# Side-chain changes in a minibinder against a cupredoxin domain-containing protein

The target was a cupredoxin domain-containing protein from an uncultured Tateyamaria species.

Target sequence: MKRMITLVATVATLTTATTAVGEVHDVMILDGEFFPQITYMNEGDSVRFENVSGITHTIGSAGDEWATDPIEADDIVVVVFDEDKPREFYSKLVTDDDGDLIIAGMVDFNPPSADESDND

Starting binder sequence: NKLSKKERRREELRKYRKRFLKFMNKLAKEVEKSGLSKEEKQELIDELFKIVKAFYKEMRELEKQL

A model of the two together, with the target as the first chain:
């Protein structure tokens, strides 16, 4: 059992585990990009956006169906993704003067296992 | 002149970061598509996450030293 050691490390995660909670998946906000760019999850899981870019970003959908509050440098915001929320997300504050578009991130509710190999 | 050199090196670092990140995103996608268990995939993704974060921080430190 990993109670003592993990408890120290999981104090931040614990939360709590209540039975209804989905999993939390980490995504970094970089200078106009995301890592991972695609997060595979189940509906009801969350993304934990960590802003490591050093500037403030707002994350949201392309059509403004949803958006986070501004996420300051080194700050973290959690967004729950369900079937009603557009799964692609963009940084709303970053435009690329080099001709590169804002790079979209996304979630995918079809966790890849065998189901990506063959549909027939 | 010196500013021009500094800007060129910063742009090269930016391009390098973008190529590295594209590669790491491809690796993450391959991990997710693998036949590994959910726990194994998560462990590998967490390792990639740490690698990307460390690399990005290192590149930003180098950029500050220019």
């Amino acid at each position: 059992m990993k109670r003592m050691i993990t408890l120290v490390a999981t104090v931040a995660t614990l939360t709590t585990a209540t039975t209804a909670v989905g999993e939390v998946h980490d995504v970094m906000i970089l200078d106009g990009e995301f890592f991972p760019q695609i997060t595979y999850m189940n509906e009801g899981d969350s993304v934990r956006f960590e802003n490591v870019s050093g500037i403030t970003h707002t994350i949201g959908s392309a059509g403004d169906e949803w958006a986070t509050d501004p996420i300051e440098a080194d700050d973290i915001v959690v967004v729950v993704f369900d079937e009603d929320k557009p799964r692609e997300f963009y940084s709303k504050l970053v435009t690329d003067d080099d001709g590169d578009l804002i790079i979209a991130g996304m979630v995918d509710f079809n966790p890849p296992s065998a189901d990506e190999s063959d549909n027939d | 002149n010196k500013l021009s050199k500094k800007e060129r090196r910063r742009e090269e670092l930016r391009k390098y970061r973008k190529r590295f990140l594209k590669f790491m995103n491809k690796l993450a996608k391959e991990v997710e598509k693998s036949g590994l268990s959910k726990e194994e995939k998560q462990e590998l993704i967490d390792e990639l996450f740490k690698i990307v974060k460390a690399f990005y921080k290192e590149m930003r430190e180098l950029e500050k030293q220019l």

Every structure here was modelled, and every effect on binding is a prediction, not a measurement.

## Mutant 1

With arginine in place of Lys41 and isoleucine in place of Lys53, both on the binder's second helix, predicted engagement with the target faded. Position 41 made no steady contact in either form. Ile53 still touched target Met28 but gave up the lysine's packing on target Val52 and its salt bridge to Glu50, the likelier source of the loss. The starting design was kept.

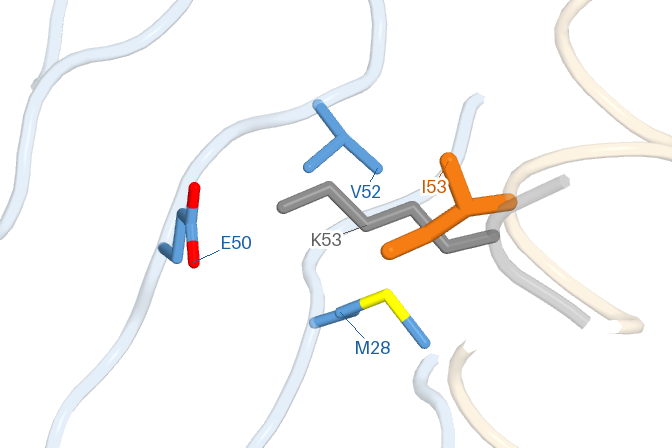
Isoleucine (orange) in place of Lys53 (gray), with target Met28, Glu50 and Val52 (blue). The close-ups each come from a single predicted structure, whose polar contacts are dashed; the discussion ignores those that don't recur across predictions.

## Mutant 2

Leucine in place of the binder's Val52, on the second helix, was judged favorable for predicted binding. Valine had rested against target Met28 and Phe35; leucine also reached Leu30, probably covering this hydrophobic patch more fully. This mutant became the best design so far and the basis for subsequent changes.

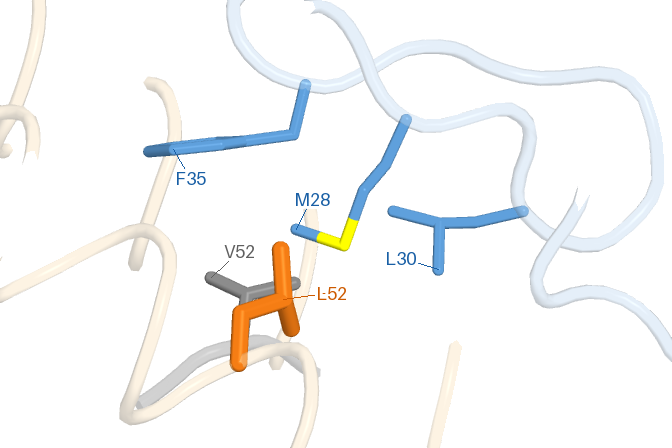
Leucine in place of binder Val52, with target Met28, Leu30 and Phe35.

## Mutant 3

For lysine in place of Leu21, on the first helix, the predicted direction of binding was downward. Lysine kept contact with target Leu30 and Glu33 and formed a salt bridge to the latter, but left Phe35. The new ion pair apparently did not repay the cost of putting a charge beside hydrophobic surface.

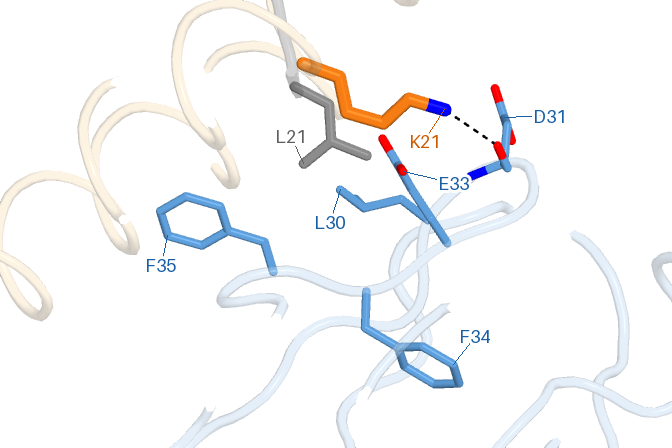
Lysine in place of Leu21, with target Leu30, Glu33 and Phe35.

## Mutant 4

Isoleucine in place of Met24, on the first helix, was predicted to weaken engagement. Both residues touched target Phe35, but the binder's neighboring Asn25 lost its contact with that ring and its hydrogen bonds to the backbone of target Phe34 and Gln37. Isoleucine branches close to the main chain, which may have disturbed the local fit.

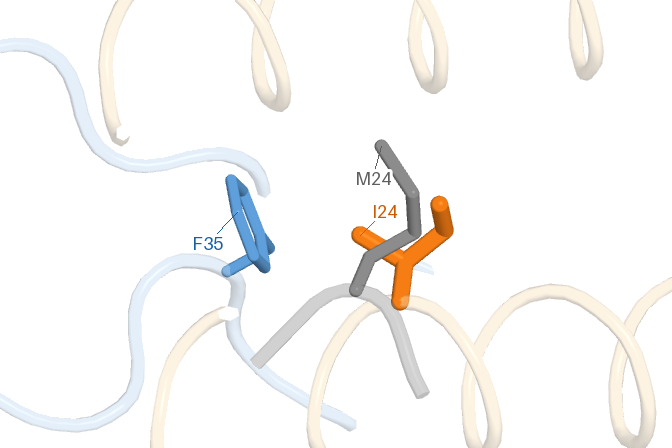
Isoleucine in place of Met24, with target Phe35.

## Mutant 5

The computed verdict on glutamine in place of Leu21 with glutamate in place of Lys53 was strongly unfavorable. Gln21 retained only target Leu30, while Glu53 replaced the salt bridge to target Glu50 with a close approach of like charges, and the binder shifted. Repulsion was a plausible cause, though the two changes were not separated.

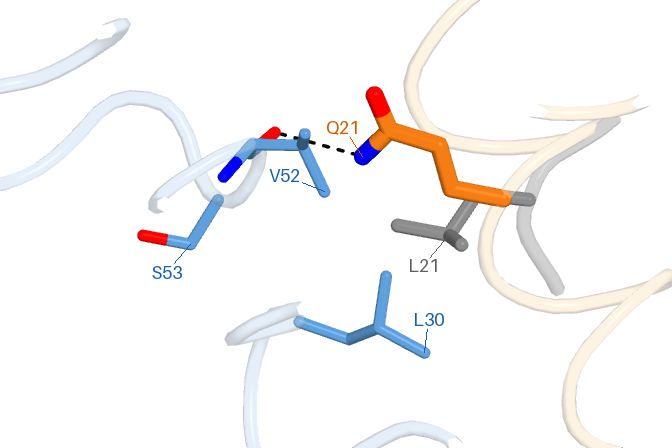
Glutamine in place of Leu21, with the old binder laid onto the new pose and target Leu30, Val52 and Ser53 drawn.

## Mutant 6

Glutamine in place of Arg60, late in the second helix, moved predicted binding in neither direction. It preserved the hydrogen bond to the backbone of target Val52 while losing contact with Ser53 and the salt bridge to Asp74, so those two interactions seemed dispensable. The change was not carried forward.

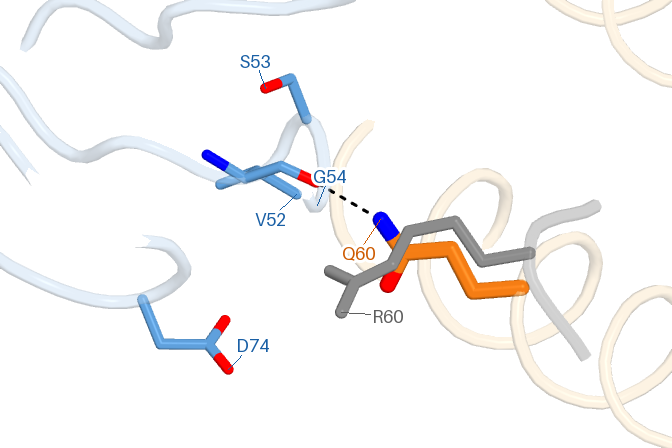
Glutamine in place of Arg60, with target Val52, Ser53 and Asp74.

## Mutant 7

With isoleucine in place of Leu21 and tryptophan in place of Met24, modelled engagement remained about steady. Ile21 no longer reached target Phe35, whereas Trp24 lay against it as methionine had. Binder Tyr56 exchanged its hydrogen bond to target Asp31 for contact with Ser53. Position 24 seemed to have room for a large ring, at least in this pairing, but neither change was kept.

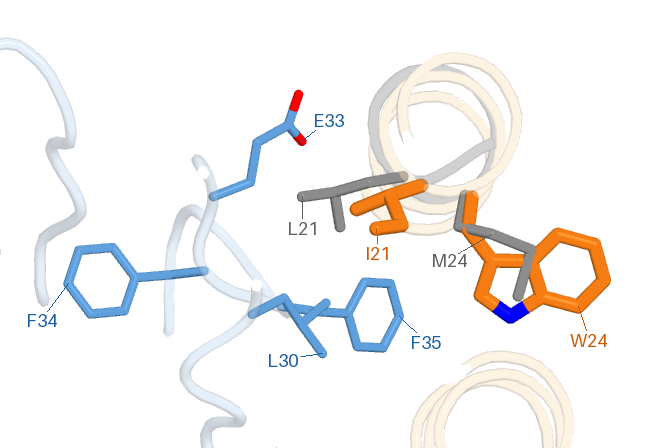
Isoleucine in place of Leu21 and tryptophan in place of Met24, with target Leu30, Glu33 and Phe35.

## Mutant 8

Histidine in place of Tyr56, on the second helix, drew an unfavorable prediction. Tyrosine had lain against target Leu30 and Asp31 and hydrogen-bonded to the aspartate. Histidine touched target Leu30 and Val52 instead, perhaps because its smaller ring could not span the distance to Asp31.

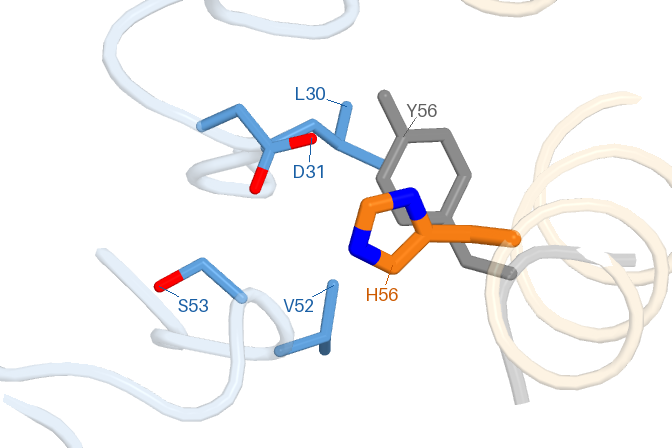
Histidine in place of Tyr56, with target Leu30, Asp31 and Val52.

## Mutant 9

Methionine in place of Tyr56 with glutamine in place of Arg60 sent predicted binding downward. Met56 lost target Asp31, Gln60 lost target Ser53 and Asp74, and binder Asn25 lost its hydrogen bonds to the target backbone. Since Gln60 alone had been neutral, suspicion fell on the methionine or on the combination.

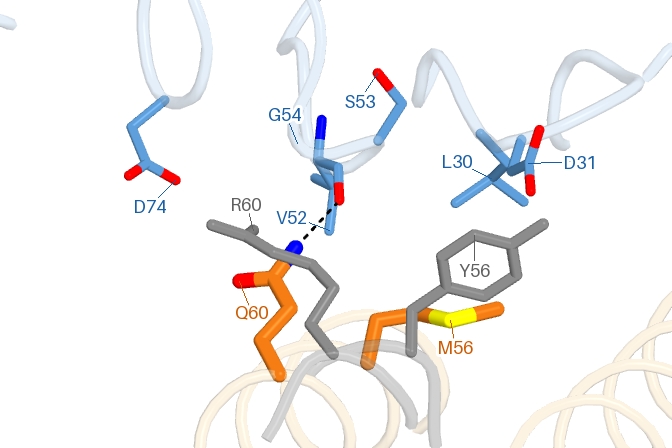
Methionine in place of Tyr56 and glutamine in place of Arg60, with target Leu30, Asp31, Val52 and Asp74.

## Mutant 10

With methionine in place of Leu21 and lysine in place of Tyr56, expected engagement faded sharply. Met21 kept all of leucine's partners, but Lys56 left target Leu30 and Asp31 for target Val52, bonding to its backbone. The salt bridge from binder Arg17 to Asp31 also vanished. Losing hold of that region may explain the result, although neither change was tested alone.

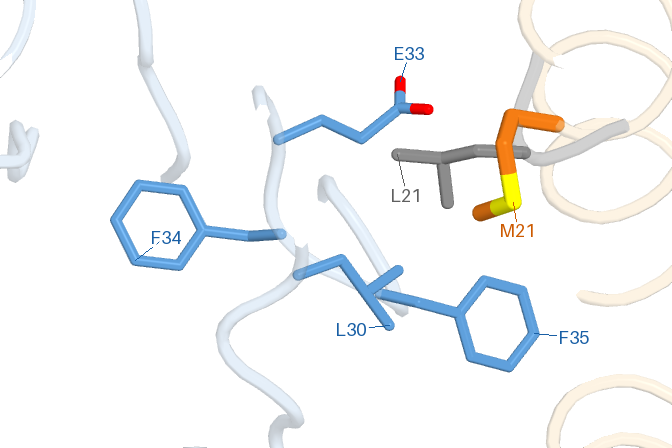
Methionine in place of Leu21, with target Leu30, Glu33 and Phe35.

## Mutant 11

Tyrosine in place of Arg17, on the first helix, and phenylalanine in place of Arg60 were evaluated together, and the prediction was strongly unfavorable. Both rings only grazed the target, and the salt bridges to its Asp31 and Asp74 disappeared. Unlike glutamine, the phenylalanine side chain could not donate a hydrogen bond to the backbone of target Val52. These polar sites seemed poorly suited to the pair of aromatics.

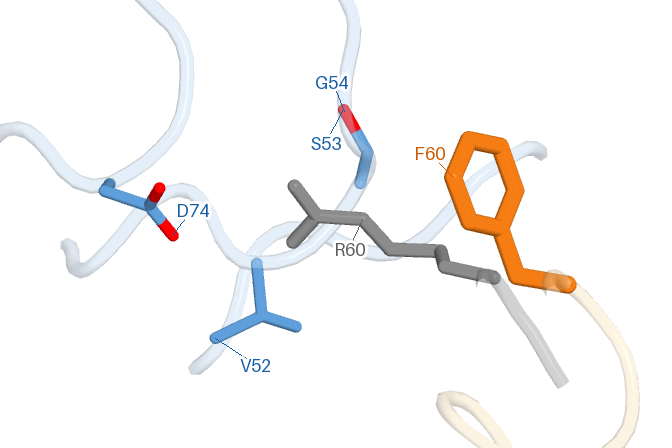
Phenylalanine in place of Arg60, with target Val52, Ser53 and Asp74.

## Mutant 12

For lysine in place of Leu27, on the first helix, with methionine in place of Tyr56, predicted binding showed no clear direction. Position 27 had no lasting contact before or after, and Met56 merely brushed target Met28, Leu30 and Val52. The binder shifted, losing its salt bridge to target Asp31 but gaining a hydrogen bond to Glu33 and packing against Ile38 and Tyr40. Those gains may have offset the missing tyrosine. The best design so far stood.

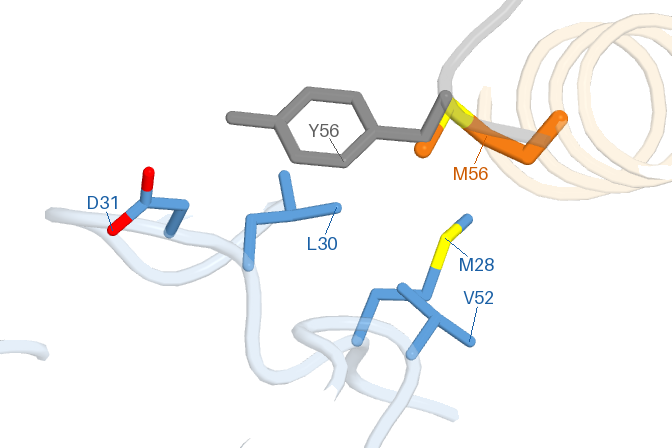
Methionine in place of Tyr56, with target Met28, Leu30, Asp31 and Val52.

## Mutant 13

Valine in place of Leu21 left computed engagement about level and was not adopted. The shorter side chain kept target Leu30 and Glu33 but missed Phe35. That contact thus appeared optional, suggesting that lysine's earlier penalty had come from its charge.

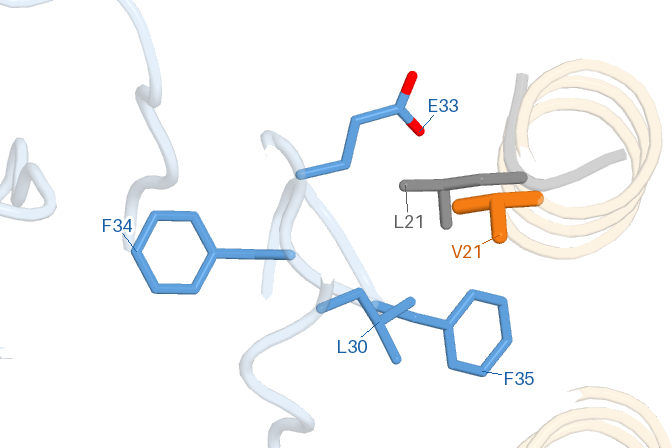
Valine in place of Leu21, with target Leu30, Glu33 and Phe35.

## Mutant 14

The prediction for histidine in place of Met24 with serine in place of Asn25 was strongly unfavorable. The mutant could not be placed reliably on the target, so its contacts were unknown. Both original residues had touched target Phe35, and Asn25 had bonded to the target backbone at Phe34 and Gln37. Serine may have been too short to replace that amide, but either change could have been responsible.

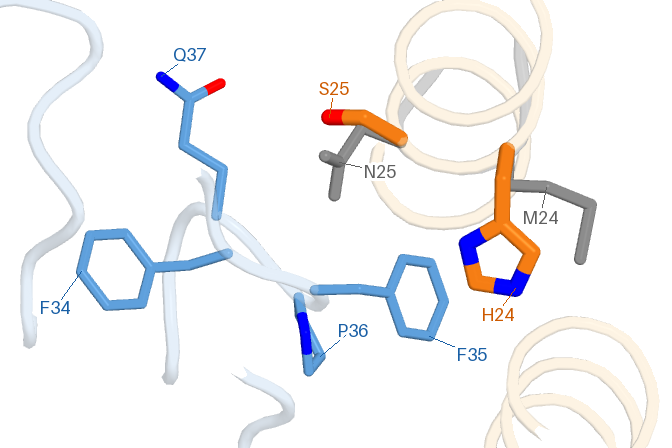
Histidine in place of Met24 and serine in place of Asn25, laid onto the earlier pose, with target Phe34, Phe35 and Gln37.

## Mutant 15

Arginine in place of Lys41, now alone, moved predicted binding neither up nor down and was not kept. Either side chain only skimmed target Pro112. This pointed to Ile53 as the liability in the first mutant.

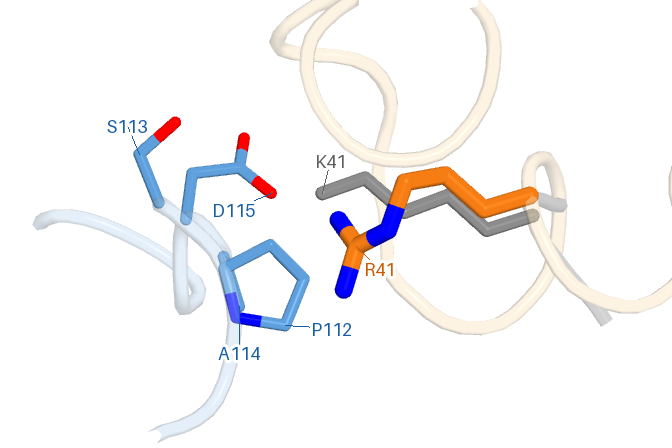
Arginine in place of Lys41, with target Pro112 and Ser113.

## Mutant 16

With isoleucine in place of Leu48, on the second helix, modelled engagement fell steeply. Ile48 still met target Phe35, but binder Met24 lost that ring and Arg60 lost target Ser53. Branching near the backbone may have upset the packing around Phe35, although the contacts did not fully explain so large an effect.

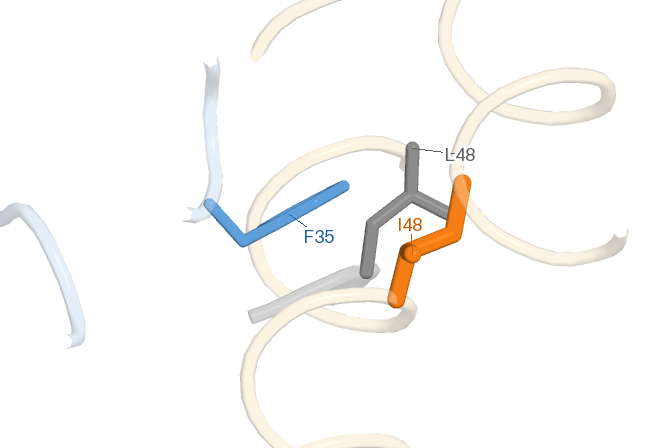
Isoleucine in place of Leu48, with target Phe35.

## Mutant 17

Asparagine in place of Leu21 was judged neutral for predicted binding. It kept target Leu30 and Glu33 and traded Phe35 for a hydrogen bond to the backbone of Asp31, while binder Tyr56 lost its own bond to that aspartate. A small, uncharged polar residue seemed acceptable here, but leucine was retained.

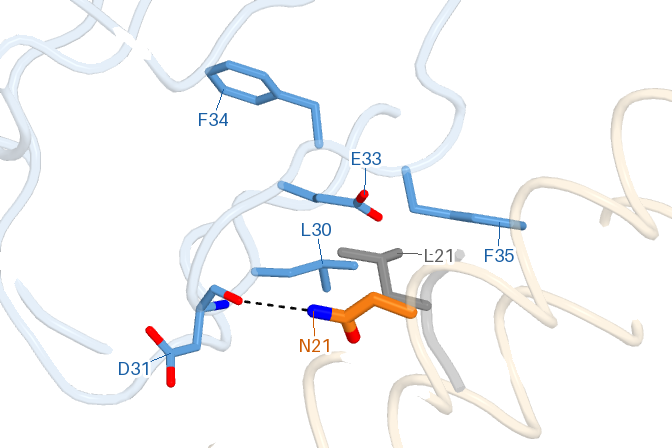
Asparagine in place of Leu21, with target Leu30, Asp31, Glu33 and Phe35.

## Mutant 18

For phenylalanine in place of Leu48 with tyrosine in place of Phe49, both on the second helix, the predicted direction of binding was upward. Phe48 set an aromatic ring against target Phe35. Tyr49 preserved the packing along target Asp26, Val27, Met28 and Phe35 and added a hydrogen bond to Glu50, against which binder Lys53 now also packed. The ring pairing, the new hydroxyl or both may have helped, and both changes were kept.

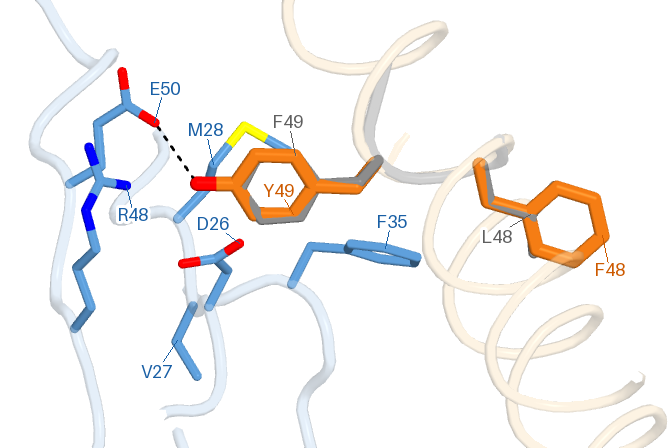
Phenylalanine in place of Leu48 and tyrosine in place of Phe49, with target Met28, Phe35 and Glu50.

## What the predictions favored

The best design overall carried Phe48, Tyr49 and Leu52. It was predicted to bind better than the starting design, through a confidently modelled interface.

Final sequence: NKLSKKERRREELRKYRKRFLKFMNKLAKEVEKSGLSKEEKQELIDEFYKILKAFYKEMRELEKQL

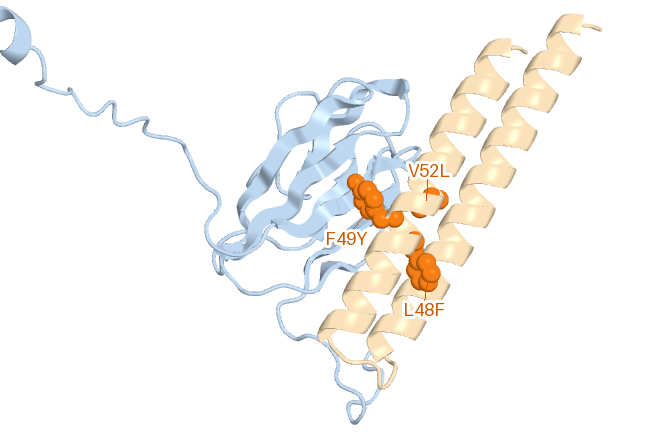
The final complex, with the target pale blue, the binder pale orange and the changed side chains as orange spheres.

The predictions favored hydrophobic cover over target Met28, Leu30 and Phe35, supplied by binder Met24, Ala28, Phe48, Tyr49 and Leu52. Around that patch they favored matched polar groups: Asn25 for the target backbone, Tyr49 and Lys53 for target Glu50, and Arg17 and Tyr56 for target Asp31, though several of these were changed only in pairs. Binder position 60 accepted arginine or glutamine, both hydrogen-bond donors, and position 21 accepted leucine, valine or asparagine.

The predictions disfavored isoleucine at binder positions 24 and 48, lysine at 21 and histidine at 56. On the less direct evidence of paired changes, they also argued against removing or reversing the charge at 53, putting lysine at 56, combining His24 with Ser25, and exchanging both Arg17 and Arg60 for aromatic residues.